# Side-chain replacements in a minibinder against a ZPR1-type zinc finger protein

The target is a zinc finger ZPR1-type domain-containing protein from Sulfolobaceae: MTVSEEPKVIFEETLICPVCKSKTLKAVDYLYNTPHTGKLVLSNWYCENCGYKFRDVKPYETREPKLVEMKIENEDDLSALVYRSAFAKIVIPELGIEIEPAGMSQGYISTIEGILEILLDQVGNFCDKECEDRIRSAMEGKIKFTLIIEDESGLSFIKSEKASTRPLILTNSD

The starting design is a 75-residue minibinder: NRLEELLDRLKKADEPDVVLDLMVEIHDEILDVILEGRATPEEIEDYIVRWLTASQRQLNRLMPGIYDKIKFPNQ

Modelled complex:
């Protein structure tokens, strides 16, 4: 159902800009319903003093730290939608691969196939031919693997009936 | 349409600053399309997924180690 009032403004404030430190950052968050990824918050923030812009897309809900897990057994599983928060680590044990958030990390939505494509974009630097062939075989459904998302923010999910979620135990050193 | 053109430019961009500018421009165009009622929720979701997936591919390709650190076997 299309409603003319969507998206709805759910946050509207003037904040201190992280760049220029003036209280001139106009922050507006919109809530928008999507059929498969659910309620999304679209952030449109703009500093009237220095022109700094912040744009973000994230799920509406905030949850406890969690671990999300799904076994990929065929090509159809690769089409599952994933939200990966800016704080989440992705692990694929069968491929020996980890994706850790770095300093500029951002949340994003992709399919599981799209995550594998990110890996393939970097194979020439750190991944030999055998490693590349395993990733390509996984994309063709020839290798079964497990996608694990460890997310201290609790926002990450995999949209699939095959996905499971359990609490993530955080250590003090993190 | 405008979003398709912007998404095509995003996929073809070879400069980090061009990618970052396009990401902002696409966000703003998606929001405009939503506010003006020019697309269905299914179409909007498809644009968001394509936009964010392409953005992360380009950011990681052009600026490895800045957005994500990818650890491969035998490093």

The binder's second helix lies across target strands bearing Tyr30, Asn44 and Arg55. Its third helix runs from the target loop around Pro35, past Tyr108 and Ile109, to the helix carrying Ile118. Its tail pairs as a short strand with target Glu98 and Glu100.

All structures and effects on binding here come from computation, not experiment. Each step starts from the template, the best design so far.

## Step 1: Gln75 to Asn

Replacing Gln75 with Asn is computed to be neutral, so the template stays. This terminal residue trades a glancing contact with target Phe126 for packing against Asp128, apparently too peripheral a change to matter.

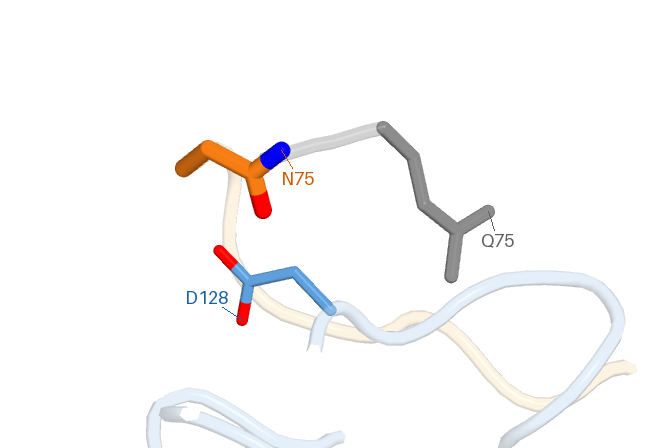
Gln75 to Asn beside target Asp128, with the old side chain gray, the new orange and target residues blue. The close-ups each come from a single predicted structure, whose polar contacts are dashed; the discussion ignores those that don't recur across predictions.

## Step 2: Ile34 to Tyr, Tyr67 to Met

With Ile34 to Tyr and Tyr67 to Met, the design underperforms in silico. Position 34 still meets target Pro7 and Tyr32, and position 67 still meets Ala102, Met104 and Gln106. The contacts leave the decline unexplained.

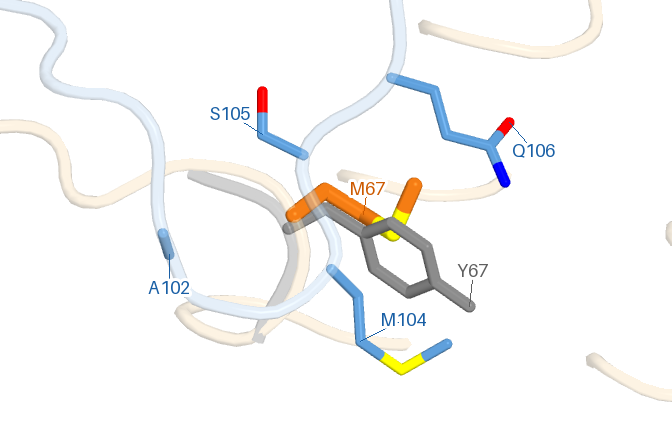
Tyr67 to Met, with target Ala102, Met104 and Gln106.

## Step 3: Glu42 to Tyr, Lys71 to Arg

Glu42 to Tyr with Lys71 to Arg is computed to be favorable, and both enter the template. Early in the third helix, the tyrosine extends packing from target Pro35 to His36. The arginine preserves lysine's backbone bond to target Glu98 and salt bridge to Glu100. Broader coverage of the loop may help, but neither replacement is tested alone.

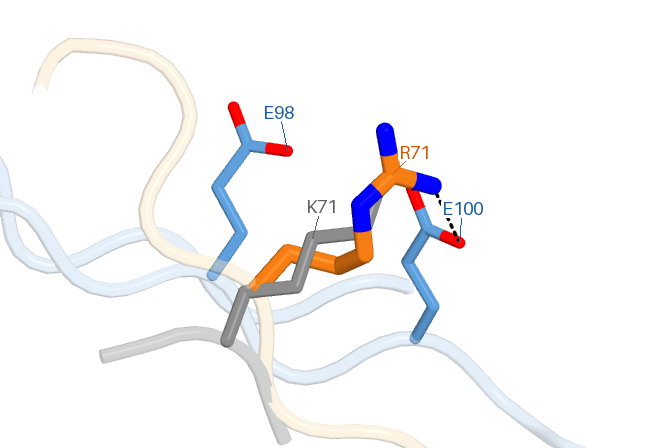
Lys71 to Arg, with target Glu98 and Glu100.

## Step 4: Arg71 to Gly

Changing Arg71 to Gly is computed to be unfavorable. The backbone bond to target Glu98 survives, but the packing and salt bridge with Glu100 disappear. This acidic strand seems to prefer a long, basic partner, and glycine may also loosen the binder's strand.

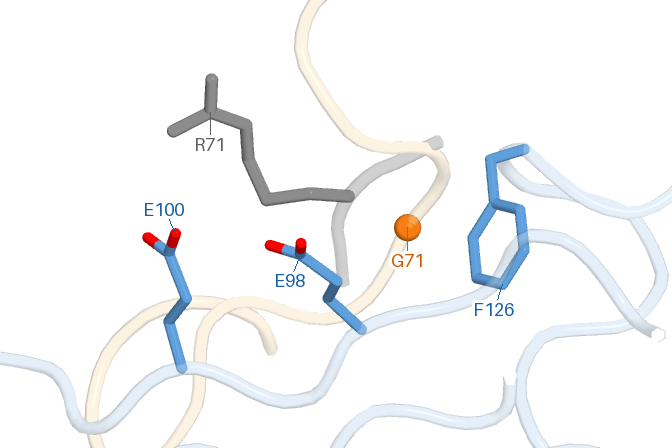
Arg71 to Gly, with target Glu98, Glu100 and Phe126.

## Step 5: His27 to Phe

His27 to Phe outperforms the template in silico and is carried forward. From the second helix, histidine touches target Leu42 and Arg55 and hydrogen-bonds to the Ser43 backbone. Phenylalanine spreads across Leu42, Ser43, Asn44, Arg55 and Val57. That wider packing apparently outweighs losing both histidine's bond and the one between binder Asp28 and target Asn44.

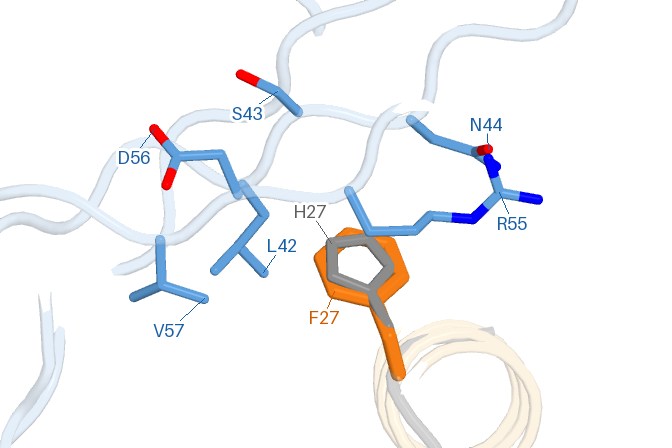
His27 to Phe, with target Leu42, Ser43, Asn44, Arg55 and Val57.

## Step 6: Phe72 to Leu, Pro73 to Tyr

Together, Phe72 to Leu and Pro73 to Tyr leave predicted binding about level and are not kept. Leucine loses target Cys127, while tyrosine adds contacts with Val91, Gly96 and Ile97, including a backbone bond to Gly96. Binder Val49 and Thr53 release target Ile109, so gains and losses may cancel.

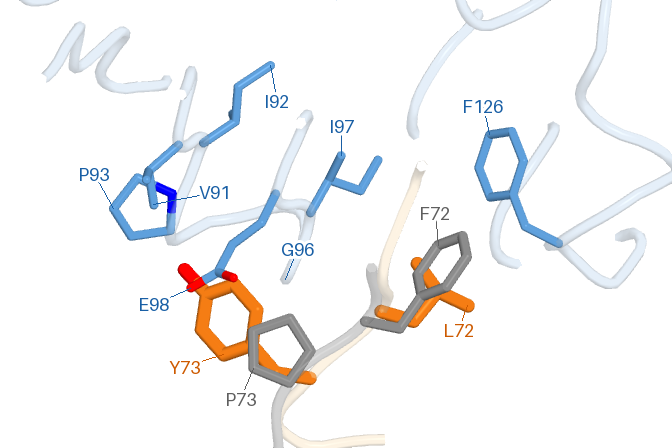
Phe72 to Leu and Pro73 to Tyr, with target Val91, Gly96, Ile97, Glu98 and Phe126.

## Step 7: Gln56 to Thr, Pro73 to Asn

The combination of Gln56 to Thr and Pro73 to Asn underperforms in silico. Threonine keeps target Tyr108 and Ile118 but loses the hydrogen bond to Gln106, probably for lack of reach. Asparagine exchanges proline's packing against target Glu98 for a backbone bond to Gly96. Either could be responsible.

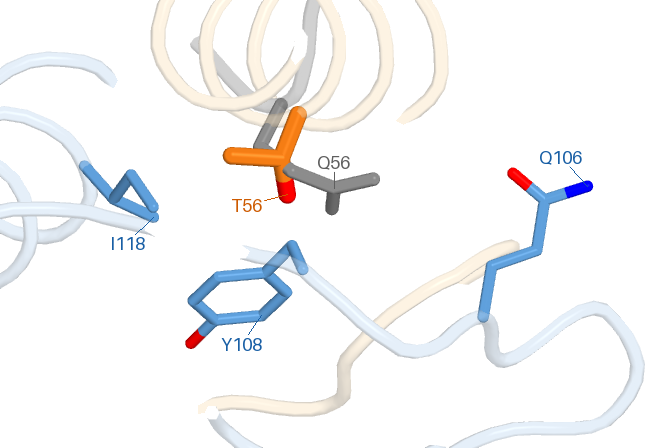
Gln56 to Thr, with target Gln106, Tyr108 and Ile118.

## Step 8: Phe27 to His, Val49 to Ile

Phe27 to His with Val49 to Ile is computed to be strongly unfavorable. Histidine recovers its bond to target Ser43 but gives up Leu42 and Val57. In the third helix, isoleucine retains target Leu81 and Ile109 but loses Ser110. Undoing step 5 probably explains part of the drop.

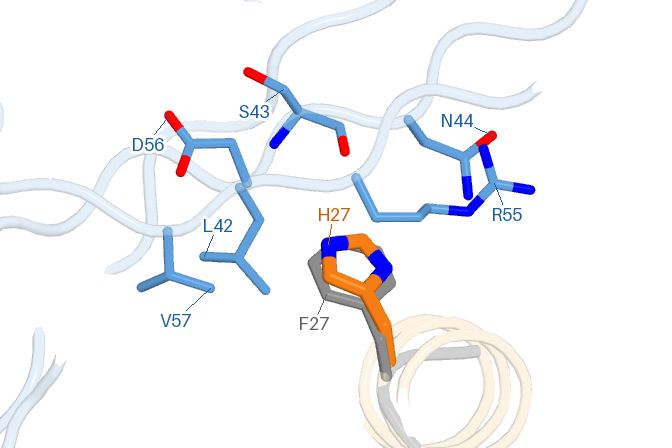
Phe27 to His, with target Leu42, Ser43, Arg55 and Val57.

## Step 9: Asp68 to Met

On its own, Asp68 to Met underperforms in silico. This strand position keeps target Ile99 and now reaches Ile118 and Gln122, but forfeits its salt bridge to Arg84. The charge pair appears to be worth more than the extra packing.

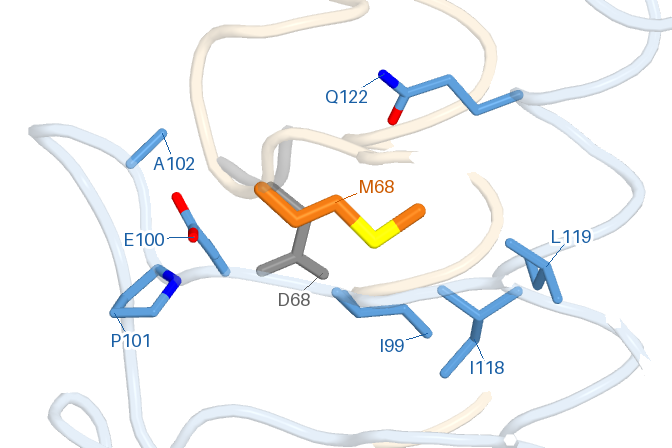
Asp68 to Met, with target Ile99, Ile118 and Gln122.

## Step 10: Leu52 to Glu, Asn60 to Ser

Pairing Leu52 to Glu with Asn60 to Ser is computed to be unfavorable. Glutamate hydrogen-bonds to the target Ile109 backbone but sheds leucine's packing against Val57 and Ile109. Serine keeps a bond to target Gln122 without asparagine's packing there or on Ile118. Looser third-helix packing and a charge among nonpolar groups may both cost something.

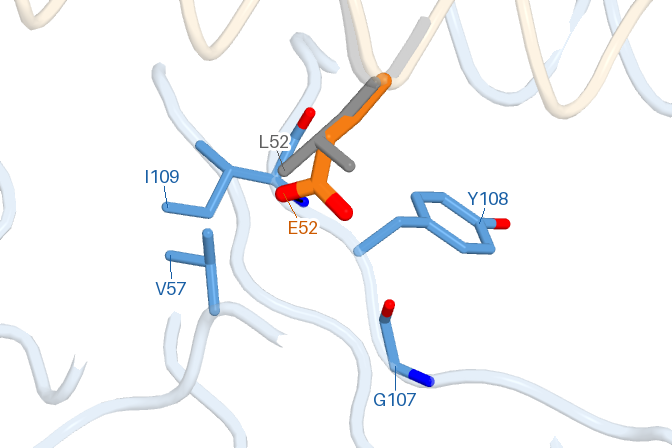
Leu52 to Glu, with target Val57, Tyr108 and Ile109.

## Step 11: Met23 to Ser, Pro73 to Thr

A design carrying Met23 to Ser and Pro73 to Thr underperforms in silico. Methionine only grazes target Gln106, and serine finds no lasting partner. Threonine keeps target Glu98 and adds hydrogen bonds to Gly96. These contacts suggest no clear cause, though serine might destabilize the second helix.

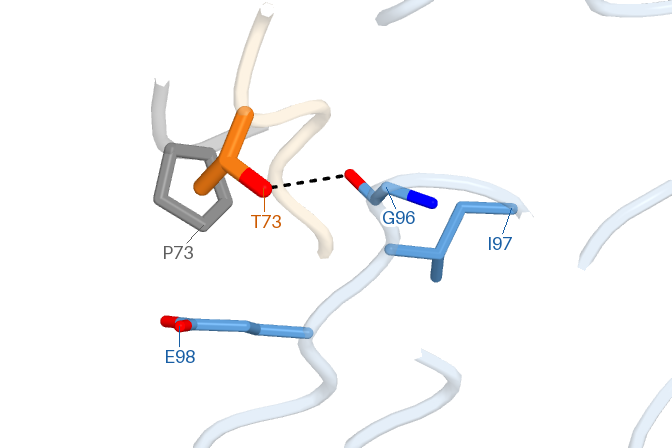
Pro73 to Thr, with target Gly96, Ile97 and Glu98.

## Step 12: Phe27 to His, Ile66 to Tyr

Phe27 to His, now with Ile66 to Tyr, is computed to be unfavorable. Histidine again covers less of the target's strands, losing Val57. In the binder's loop, tyrosine reproduces isoleucine's packing and backbone bond with target Met104. Given step 5, position 27 is the likelier cause.

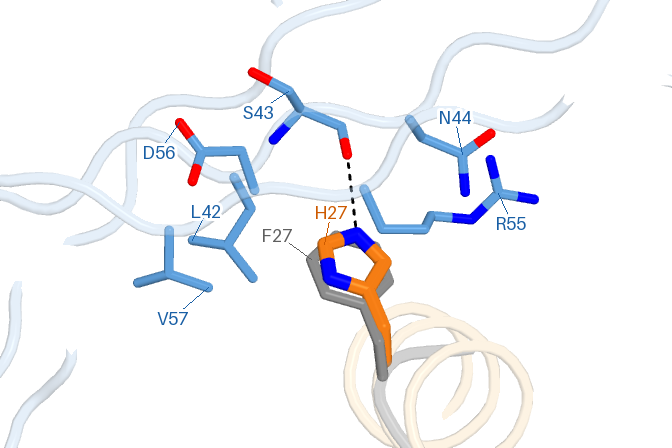
Phe27 to His, with target Leu42, Asn44, Arg55 and Val57.

## Step 13: Ile34 to Val

Shortening Ile34 to Val makes no appreciable computed difference, and isoleucine stays. Valine still rests against target Pro7 and Tyr32, so the extra methyl group seems dispensable.

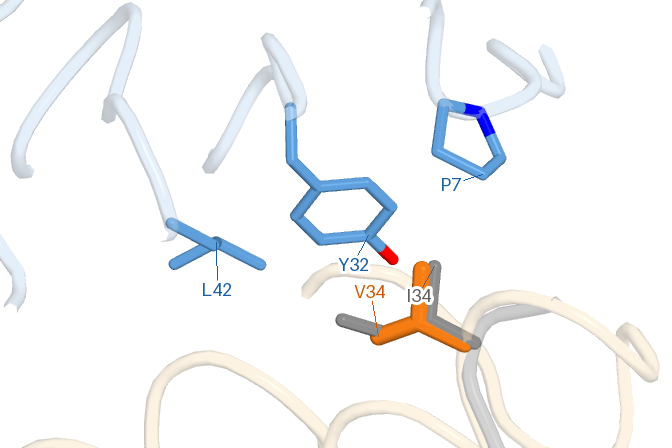
Ile34 to Val, with target Pro7, Tyr32 and Leu42.

## Step 14: Leu52 to Ile, Ile66 to Met

Leu52 to Ile with Ile66 to Met underperforms by a wide margin in silico. Both positions keep their partners, so their own contacts do not explain it. Nearby, binder Val49 loses target Ile109 and Ser110, and binder Gln56 loses Ile118. Perhaps a beta-branched residue at 52 disturbs how the helix sits.

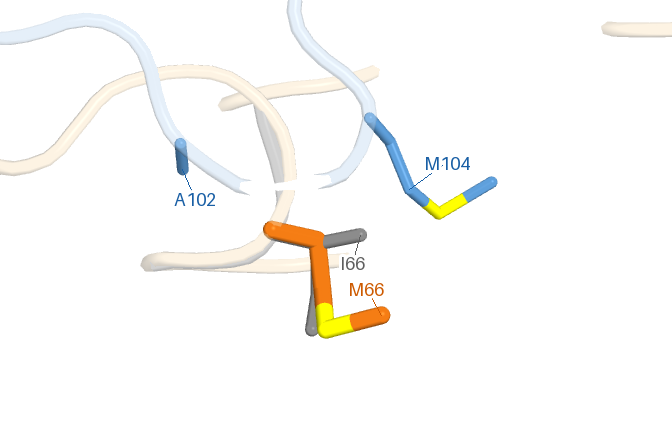
Ile66 to Met, with target Ala102 and Met104.

## Step 15: Leu52 to Trp, Tyr67 to Glu

Combining Leu52 to Trp and Tyr67 to Glu is computed to be very unfavorable. Tryptophan leaves target Val57 for Gly107, possibly because it is too bulky for leucine's place. Glutamate meets target Gln122, abandoning tyrosine's backbone bond to Ala102 and packing against Met104 and Gln106. Both disruptions may contribute.

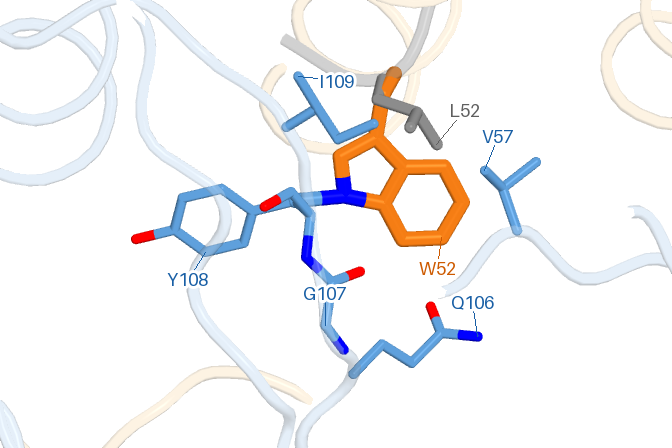
Leu52 to Trp, with target Val57, Gly107, Tyr108 and Ile109.

## Step 16: Phe27 to Glu

The single replacement Phe27 to Glu sharply underperforms in silico. Glutamate gains a hydrogen bond to target Asn44 and a salt bridge to Arg55, but all the ring's packing goes. Binder Asp28 already pairs with that arginine, so another acid probably adds little while leaving nonpolar surface uncovered.

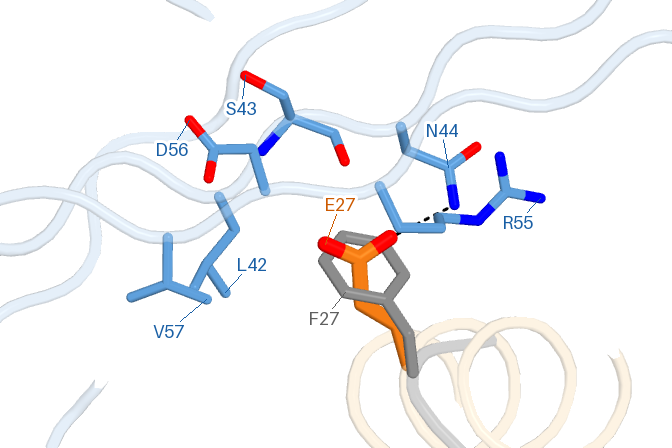
Phe27 to Glu, with target Leu42, Asn44, Arg55 and Val57.

## Step 17: Leu31 to Gln, Ile66 to Tyr

Leu31 to Gln alongside Ile66 to Tyr is computed to be markedly unfavorable. Glutamine stays on target Tyr30 but swaps packing against Asn44 for a hydrogen bond, while tyrosine again holds Met104. Position 31 may need to be nonpolar, although the tyrosine could share the cost.

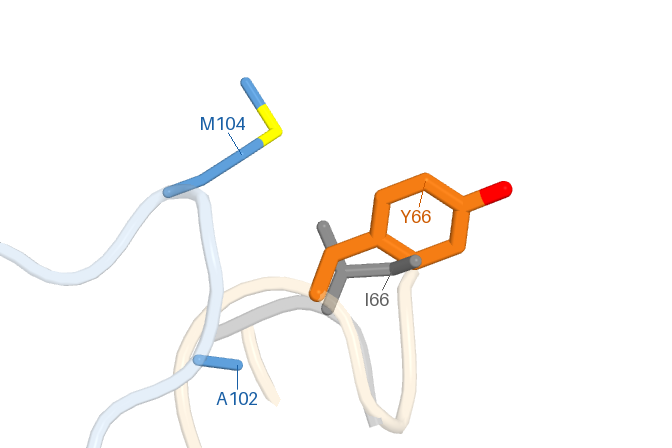
Ile66 to Tyr, with target Ala102 and Met104.

## Step 18: Leu31 to Ile, Leu52 to His

With Leu31 to Ile and Leu52 to His, the design outperforms the template in silico and succeeds it. Isoleucine keeps target Tyr30 and shifts from Asn44 to the nonpolar Leu42. Histidine bonds to the target Ile109 backbone as binder Thr53 lets go of it and, unlike glutamate or tryptophan, retains both Val57 and Tyr108. Either replacement, or both, could supply the gain.

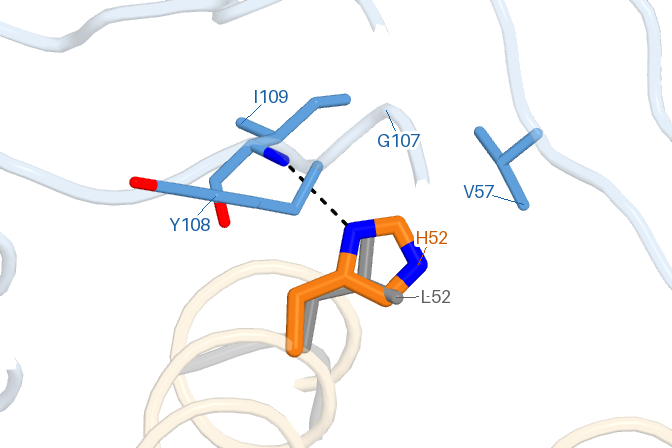
Leu52 to His, with target Val57, Tyr108 and Ile109.

## The resulting design

The best design comes from step 18 and carries His27 to Phe, Leu31 to Ile, Glu42 to Tyr, Leu52 to His and Lys71 to Arg. It far outperforms the start in silico, with a confidently predicted interface.

Its sequence is: NRLEELLDRLKKADEPDVVLDLMVEIFDEIIDVILEGRATPYEIEDYIVRWHTASQRQLNRLMPGIYDKIRFPNQ

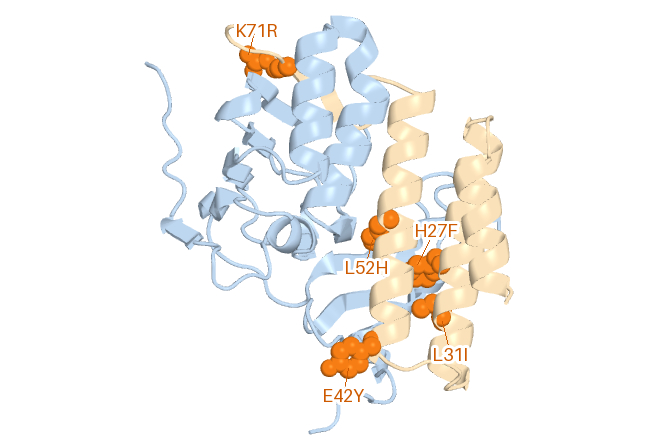
The final complex, with the target pale blue, the binder pale orange and side chains that differ from the start as orange spheres.

## What this target wants from a binder

On the second helix, the predictions most clearly favor a nonpolar aromatic ring at 27, covering target Leu42 through Asn44, Arg55 and Val57. They also lean toward aliphatic residues at 31 and 34.

On the third helix, they favor Tyr42 against the target's Pro35 loop and His52, which combines packing with a bond to the target backbone, though each improves the design only as half of a pair. Binder Glu45, bonded to that same loop, and Arg57, paired with target Glu117 and Asp121, also carry the modelled interface but are never varied.

In the tail, the predictions favor strand pairing supported by complementary charges: an acid at 68 for target Arg84 and a base at 71 for target Glu100. Binder Ile66, Tyr67, Ile70 and Phe72 supply the surrounding hydrophobic packing.

They argue against histidine or glutamate at 27, against removing either of those tail charges and, less certainly, against glutamine at 31 or glutamate, isoleucine or tryptophan at 52. An added hydrogen bond does not reliably repay lost packing in these models.